# Fitting a nanobody to a charged, partly apolar face of a flavin reductase

The site on this flavin reductase family protein posed a mixed chemical problem. Leucines on a short helix lay beside strands and loops rich in arginine and glutamate, so a binder had to cover apolar surface while accommodating both charges and the backbone groups between them.

Target sequence: MTDMATAPHRDRTGVWRSVAGVSVLTCGAAGQAHGVTVSTLAVASLRPLMVSVALRRGSRGLSALLRCGLFAANGLSDRQAGLARHFARSDRADGWDRPGSAGLCDGRTSCGAPLLRDTVGWLECRVERTIAVGDHELVLARVLAARAGAGPPLLTTADLAPTGVHDADA

Starting nanobody (VHH): QVQLVESGGGLVQPGGSLRLSCAASGFTFSEYIMTWVRQAPGKGPEWIAVITSGGTTSRTDSTKGRFTISRDNAKNTLYLQMTSLKPEDTALYYCAKGPPYGGKFAYRGPGTQVTVSS

Computed backbone of the complex, before any changes:
């Protein structure tokens, strides 16, 4: 039980579940948690274990990842389309980890990234570099830990917004 | 091995300006996120600004837009342009490789002192 917080990169089920579909990236100091829905999270390397995610320049999500340097990627379940819609909004509120808030937070990773409850898995990620790609930055992050949850993943954001790219990336 | 060397600090009157430089070597500077951090006497470190390889920036609200981070990848140099300096800006300023990881950095320079006083 206590070994879960230090699980090695070899927890492949947690990794693949966390990138299987729609994810919410979460970061921020206590009381200031930010979350952003993405569908572009992918495994970018196995040795070392790294992920990539594209975020639009000028977006609140990119700014949050750059200032935090550490984030969790939370793979949403098929029962969490509402969370996907919430964290896709451009006006989404920070601070959902505060006591008395809607109960979305399930603690933090060992290195301090905030977690959403009831997800199908999560990754703890450290931002290392970015690559400029048109109007986006492709963020490259090292996976520090991974944990599998349960249940079927939310596979698509197609029903969440009128565009093919959710508003949070803008 | 990674080396970061800051310069451009000094004594300046309130309202003045300084440009800090950080010369980088031992890694491919153009590929990495870089951060300016300051540490005032008796206080913990405070990140100031971060810049991506492509020039996208984010900066702390506490400086109220008075400080601008920039980089010249051809010269392997990071800059901090500071304007409208105030006594509370007195601190050791250093650059670091990577984004702010909750204030911890594996690679940082020794810093350059900025003192704002009349």
């Amino acid at each position: 039980m206590t070994d879960m917080a230090t699980a090695p990169h070899r927890d492949r089920t947690g990794v693949w579940r966390s990138v299987a579909g729609v994810s919410v990236l979460t970061c921020g100091a206590a009381g200031q948690a930010h979350g952003v829905t993405v569908s572009t999270l992918a495994v970018a390397s196995l040795r070392p274990l790294m992920v990539s995610v594209a975020l639009r320049r000028g977006s609140r999500g990119l700014s949050a990842l750059l200032r935090c340097g550490l984030f969790a990627a939370n793979g949403l379940s098929d029962r969490q389309a509402g969370l996907a819609r919430h964290f896709a909004r451009s006006d989404r509120a920070d601070g959902w980890d505060r006591p008395g808030s809607a109960g979305l937070c399930d603690g933090r990773t060992s290195c301090g990234a905030p977690l959403l409850r009831d997800t199908v898995g999560w990754l703890e990620c450290r931002v290392e570099r970015t690559i400029a790609v048109g109007d986006h930055e492709l963020v490259l992050a090292r996976v520090l830990a991974a944990r599998a949850g349960a249940g079927p993943p939310l596979l698509t954001t197609a029903d969440l917004a009128p565009t093919g790219v959710h508003d949070a990336d803008a | 091995q990674v080396q970061l060397v800051e310069s451009g600090g000094g004594l300046v009157q309130p309202g003045g300006s300084l440009r800090l430089s950080c010369a980088a070597s031992g890694f491919t500077f153009s590929e990495y996120i870089m951060t300016w951090v300051r540490q005032a006497p008796g206080k913990g470190p405070e990140w100031i600004a971060v810049i991506t390889s492509g020039g996208t920036t984010s900066r702390t609200d506490s400086t109220k837009g008075r400080f601008t981070i920039s980089r010249d990848n051809a010269k392997n140099t990071l800059y901090l342009q500071m304007t409208s300096l105030k006594p509370e800006d007195t601190a050791l300023y250093y650059c670091a490789k990577g984004p702010p990881y909750g204030g911890k950095f594996a690679y940082r320079g020794p810093g350059t002192q900025v003192t704002v006083s009349s």

All structures and outcomes here were computed, and none was confirmed by experiment. Numbering is sequential along each chain and follows no antibody scheme.

In the starting model, the binder's CDR1 met target Arg129, while CDR2 spanned target Ser63, Leu66, Thr130 and Glu137. CDR3 lay against target Arg67, Gly69, Arg126 and Val127, and the binder's framework Trp47 also rested on that Arg67.

## CDR2 and the target helix

V50T, in CDR2, was predicted to be beneficial and became the running best. Both side chains leaned on target Leu66, with threonine keeping the branched shape while replacing a methyl with a hydroxyl. Farther away, binder Tyr101 gained target Leu144 but lost its contact with Gly69 and its hydrogen bond to the Val127 backbone. These exchanges did not clearly explain the gain.

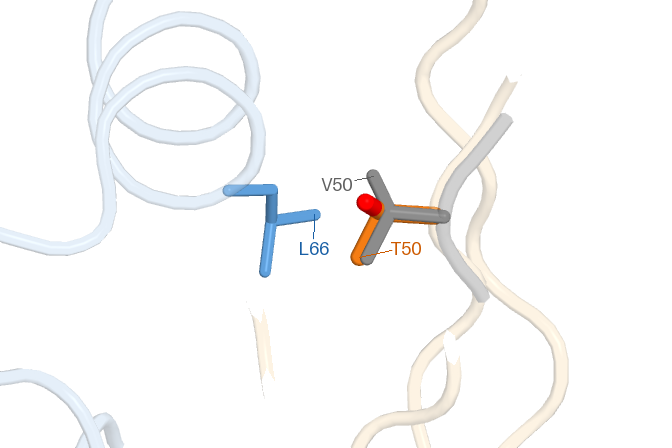
V50T beside target Leu66, with the old side chain in gray, the new one in orange and target residues in blue. In every panel, a dashed line is a polar contact in that particular model; the description keeps to bonds found in a majority of the models.

S58T, also in CDR2, left predicted affinity about the same and was not kept. Serine and threonine both sat against target Leu66, so the extra methyl apparently found nothing useful to cover.

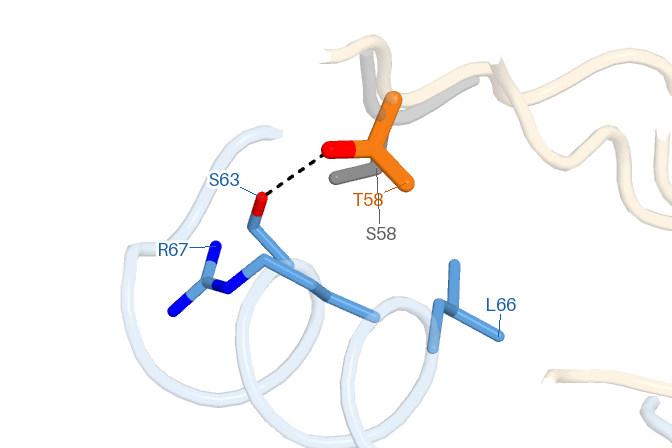
S58T with target Ser63, Leu66 and Arg67.

With T52Y in CDR2, predicted binding was far weaker. The threonine had nestled among target Leu66, Thr130 and Glu137, whereas the tyrosine variant could not be placed reliably. A space between helix and strands that suited threonine was probably too tight for an aromatic ring.

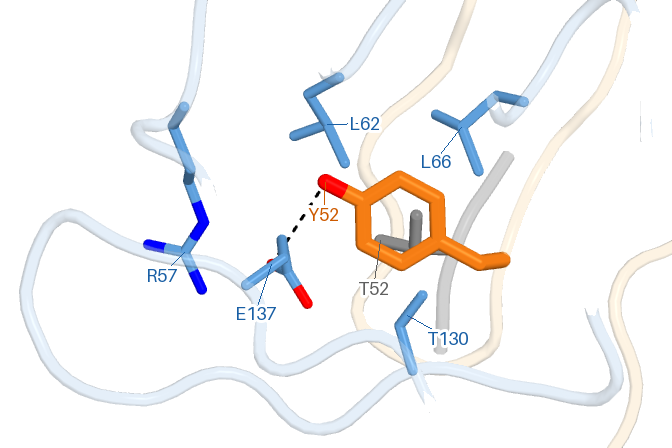
T52Y with target Arg57, Leu62, Leu66, Thr130 and Glu137.

## Around the site with all three loops

The CDR3 mutation G102K was disfavored by the calculation. Glycine had only grazed target Cys68 and Leu70, and lysine reached target Cys111 instead. That contact may not have repaid the cost of fitting a long side chain where glycine had allowed the loop to turn freely.

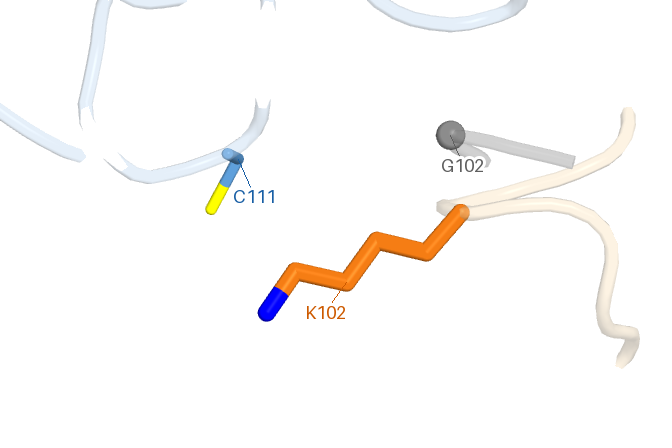
G102K near target Cys111.

T56R made the nanobody much less likely to bind, by the model. This CDR2 threonine had rested on target Arg57 and hydrogen-bonded to target Glu137, but with arginine no dependable pose emerged. Although pairing with the glutamate was conceivable, a long cation beside the target's own Arg57 may have been repelled.

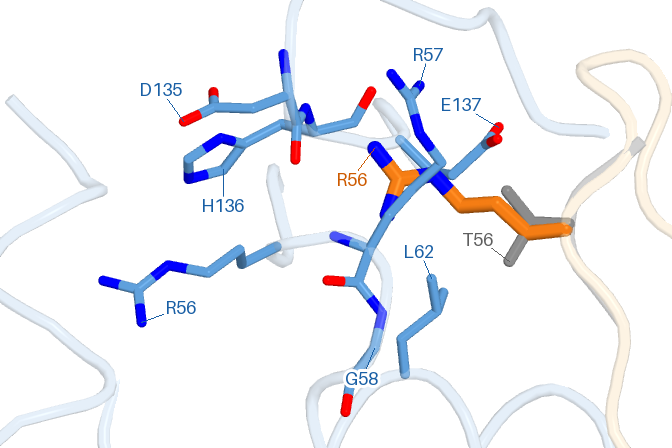
T56R laid onto the earlier design's pose, with target residues including Arg57, Gly58, Leu62, Asp135 and Glu137.

In CDR1, E31W was predicted to be neutral, and the glutamate stayed. Its salt bridge to target Arg129 gave way to a hydrogen bond from the binder's backbone, while tryptophan maintained side-chain contact with that arginine. Either the new arrangement compensated or the charge pair had contributed little.

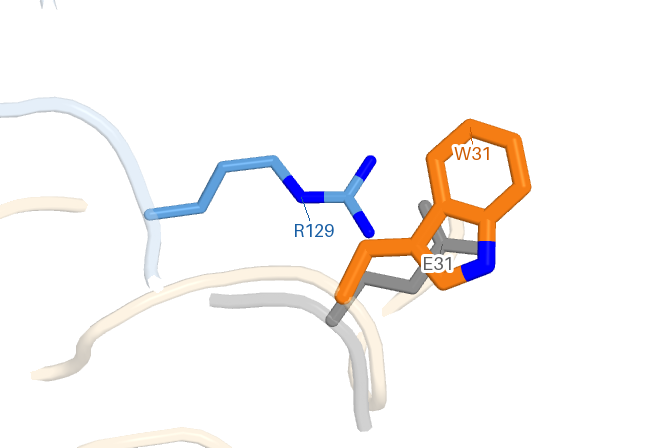
E31W beside target Arg129.

Back in CDR2, T52R was predicted to be strongly deleterious. The threonine's fit against target Leu66, Thr130 and Glu137 was replaced by no convincing arrangement, despite the acidic partner on offer. Since tyrosine had fared similarly, bulk was a simpler explanation than charge.

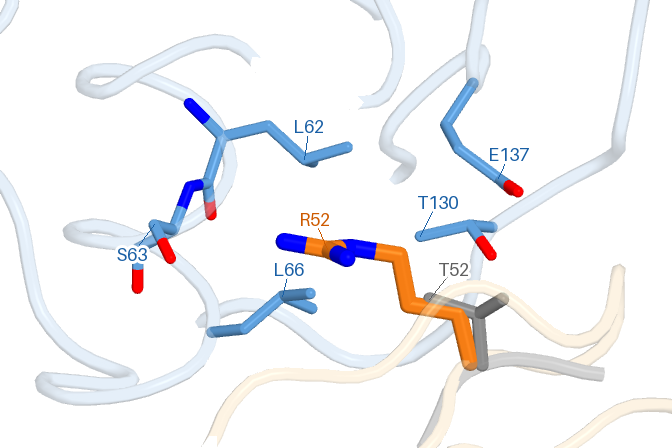
T52R superposed on the earlier design's pose, with target Leu62, Ser63, Leu66, Thr130 and Glu137.

Combining T50M and T52Y in CDR2 gave far lower predicted affinity. Both threonines had touched target Leu66, and the model found no trustworthy placement once they were enlarged. T52Y had done this alone, so the methionine's effect could not be read.

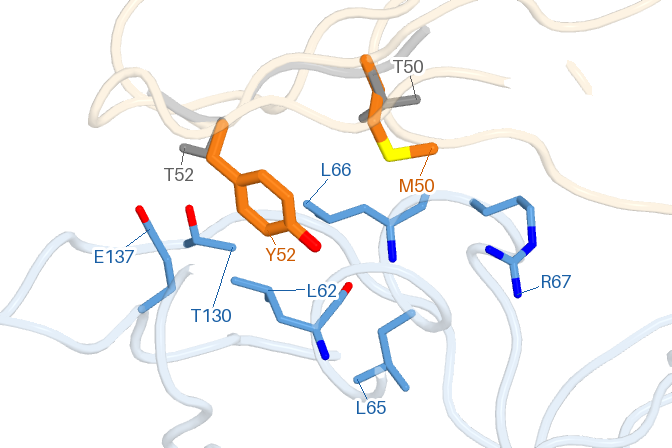
T50M and T52Y laid onto the earlier design's pose, with target Leu62, Leu65, Leu66, Arg67, Thr130 and Glu137.

## CDR3 and the target strands

Predicted binding was weaker for G55N in CDR2 together with Y101I in CDR3. Binder position 55 had no consistent partner before or after. Tyrosine had spread across target Leu70, Cys111, Arg126 and Leu144, of which isoleucine retained only Arg126. The lost coverage was a plausible cause, although replacing the glycine could also have strained CDR2.

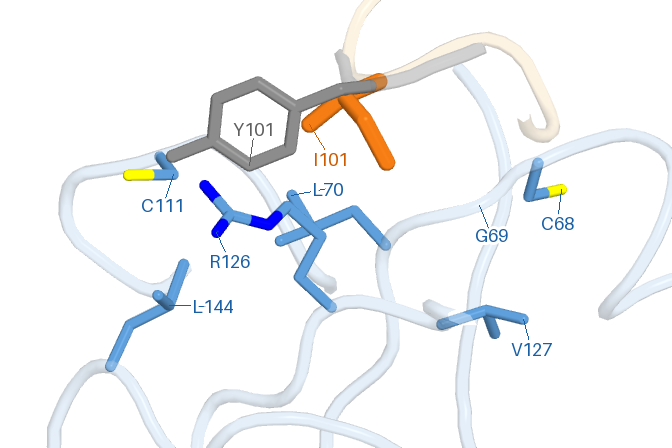
Y101I with target residues including Leu70, Cys111, Arg126 and Leu144.

The calculation heavily disfavored Y101D. In place of the ring's broad contact with target Leu70, Cys111, Arg126 and Leu144, it returned only an uncertain complex. Aspartate is short and costly to strip of water, which probably made it a poor match for this largely apolar patch, even with an arginine nearby.

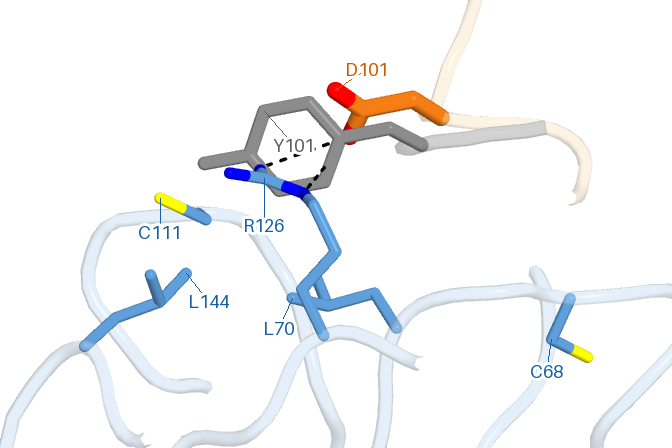
Y101D with target Cys68, Leu70, Cys111, Arg126 and Leu144.

G98N, earlier in CDR3, made no appreciable difference to predicted binding, so the running best stood. Glycine had made no lasting contact, and asparagine merely brushed target Val127 and Glu128. Binder Ile33 also gained contact with target Glu128, and binder Thr50 formed a hydrogen bond to the target's Leu66 backbone, without evident net benefit.

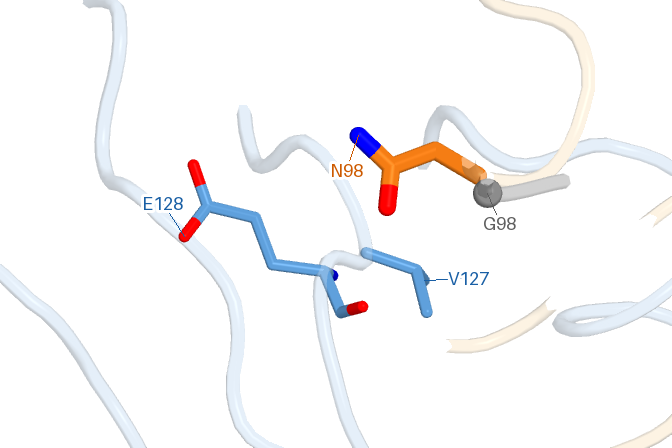
G98N near target Val127 and Glu128.

## CDR2 between target Leu66 and Glu137

T50S was about as likely to bind as the running best, by the model, and was not adopted. Serine scarcely reached target Leu66, against which threonine had sat closely. Taken with V50T, this suggested that a small hydroxyl-bearing residue mattered more here than tight apolar contact.

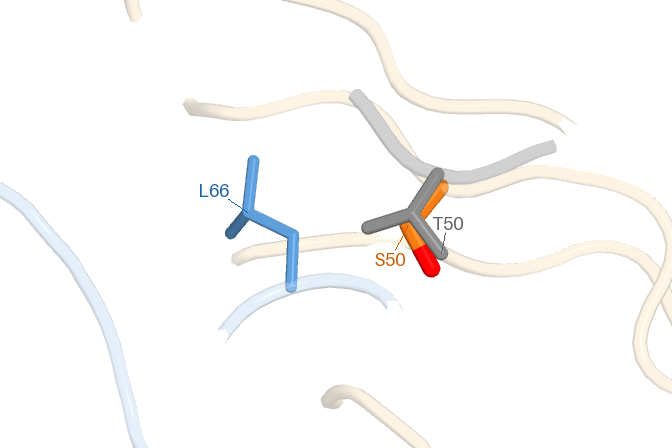
T50S beside target Leu66.

Predicted affinity was higher with T56Y, which joined V50T in the running best. Tyrosine kept the contact with target Arg57 and gave up threonine's hydrogen bond to target Glu137. It instead lay across the target's Leu62, Leu66 and Glu137 and hydrogen-bonded to the backbone of Gly58. An uncharged ring with a polar tip seemed to suit this mixed surface in a way that arginine had not.

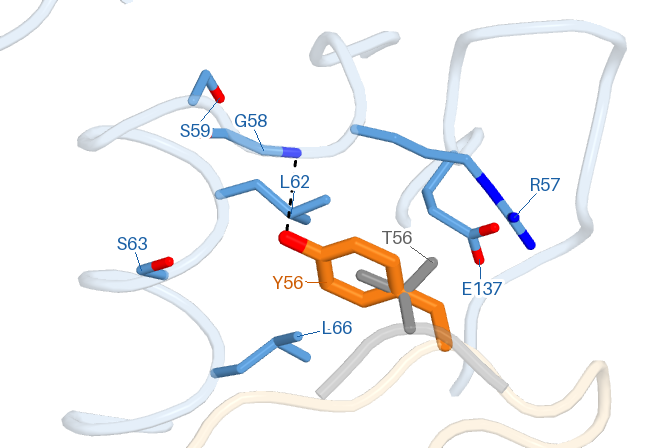
T56Y with target Arg57, Gly58, Ser59, Leu62, Ser63, Leu66 and Glu137.

The pair G54N in CDR2 and G98N in CDR3 was favored by the calculation, and both mutations were carried forward. Binder Gly54 had only skimmed target Arg57, whereas Asn54 hydrogen-bonded to target Glu137, supplying a partner of the kind that T56Y had removed. Binder Asn98 lightly touched target Glu128 where glycine had had no regular contact, and the bond from binder Thr50 to the target's Leu66 backbone reappeared. The earlier neutral result for G98N made Asn54 the likelier contributor, but G54N was never tried alone and the background had changed.

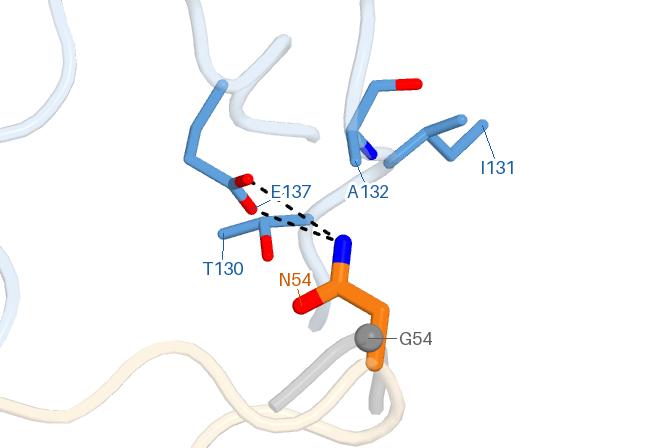
G54N with target Thr130, Ile131, Ala132 and Glu137.

Y56S was predicted to be neutral, so tyrosine remained. Serine gave up the ring's contacts with target Arg57, Gly58, Leu62 and Leu66, but touched and hydrogen-bonded to target Glu137. Binder Thr52 also bonded to that glutamate, and binder Asn54 gained a bond to target Thr130, while binder Thr50 lost its bond to the helix backbone. In this background, a polar network could apparently stand in for the aromatic coverage.

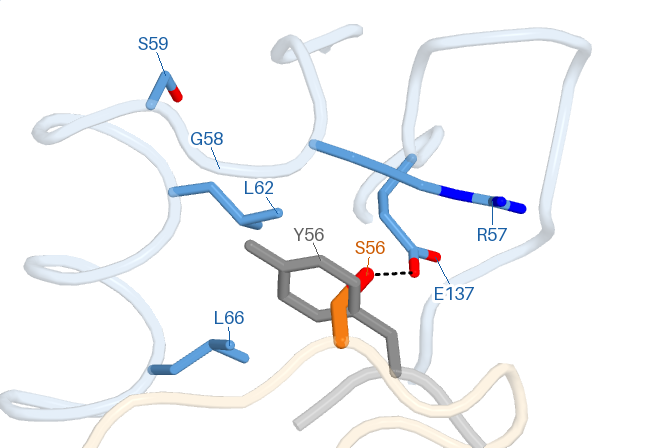
Y56S with target Arg57, Gly58, Ser59, Leu62, Leu66 and Glu137.

## CDR1 and its neighboring loops

When I33S in CDR1 accompanied Y56S in CDR2, predicted binding was much weaker. Binder Ile33 had lain against target Glu128 and Arg129, and binder Tyr56 had covered the helix leucines and their neighbors. Without them, the model could not settle on a pose. Because Y56S alone had been tolerated, the result pointed to I33S, by itself or in combination. Isoleucine probably covered the hydrocarbon stems of those charged target residues, which serine could hardly do.

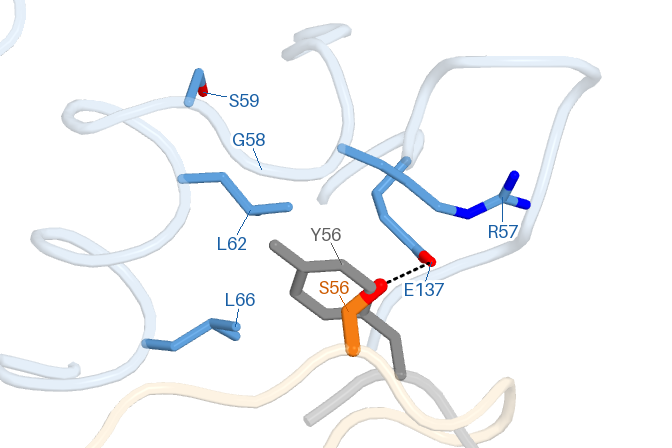
Y56S in the double variant, with target Arg57, Gly58, Ser59, Leu62, Leu66 and Glu137.

I33K in CDR1 with N54M in CDR2 was predicted to be severely deleterious. The isoleucine had contacted target Glu128 and Arg129, and the asparagine had bonded to target Glu137, but the variant yielded no credible complex. Lysine may have been repelled by the arginine, and methionine's side chain could not donate a hydrogen bond to glutamate. Their effects could not be separated.

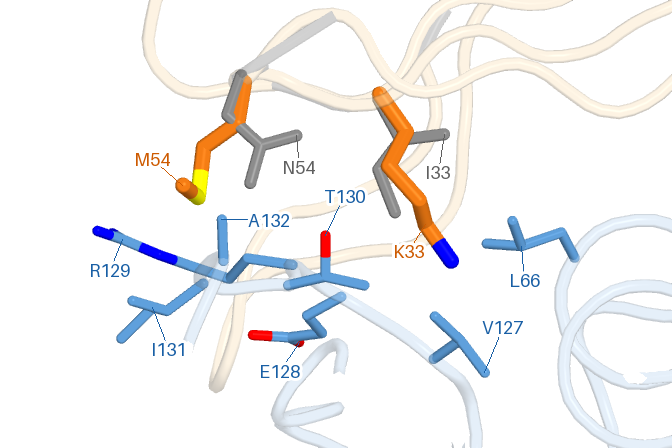
I33K and N54M overlaid on the earlier design's pose, with target Leu66 and the stretch from Val127 to Ala132.

G102L in CDR3 lowered predicted affinity sharply. Like lysine, leucine exchanged glycine's faint contacts with target Cys68 and Leu70 for contact with Cys111. Across the interface, binder Thr50 lost its hydrogen bond to the backbone of target Leu66, and binder Ser58 lost contact with that same leucine. Bulk here, whether charged or apolar, seemed to interfere with how the nanobody sat.

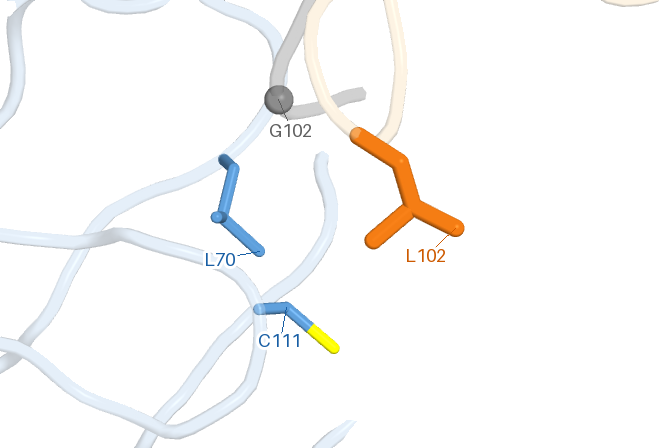
G102L near target Leu70 and Cys111.

## The whole interface

The best design overall carried V50T, G54N, T56Y and G98N. Its predicted binding was far stronger than that of the starting nanobody, and its interface was modelled with confidence.

Final sequence: QVQLVESGGGLVQPGGSLRLSCAASGFTFSEYIMTWVRQAPGKGPEWIATITSNGYTSRTDSTKGRFTISRDNAKNTLYLQMTSLKPEDTALYYCAKNPPYGGKFAYRGPGTQVTVSS

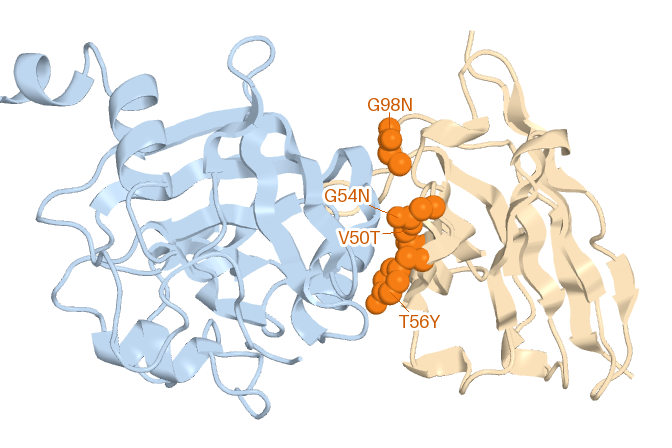
The final complex, with the target in pale blue, the binder in pale orange and the side chains that differ from the start as orange spheres.

The predictions favored small, hydroxyl-bearing CDR2 side chains around target Leu66: threonine at binder position 52, and threonine or serine at 50 and 58. They also appeared to favor an uncharged hydrogen-bond donor for target Glu137, supplied in the final design by binder Asn54. At binder position 56, tyrosine covered the helix leucines, although serine did about as well once Asn54 and Asn98 were present.

Elsewhere, the favored pattern was an apolar Ile33 on the binder against target Glu128 and Arg129, an aromatic Tyr101 beside target Arg126, and glycine at binder position 102. The binder's Trp47, Pro99 and Pro100 together covered target Arg67, Gly69 and Val127 but were never varied, while its position 31 tolerated a large change.

The choices to avoid, by these predictions, were bulk at binder positions 52 and 102, arginine at 56 and aspartate at 101. Variants with serine or lysine at 33, or isoleucine at 101, were also disfavored, though that evidence came only from paired mutations.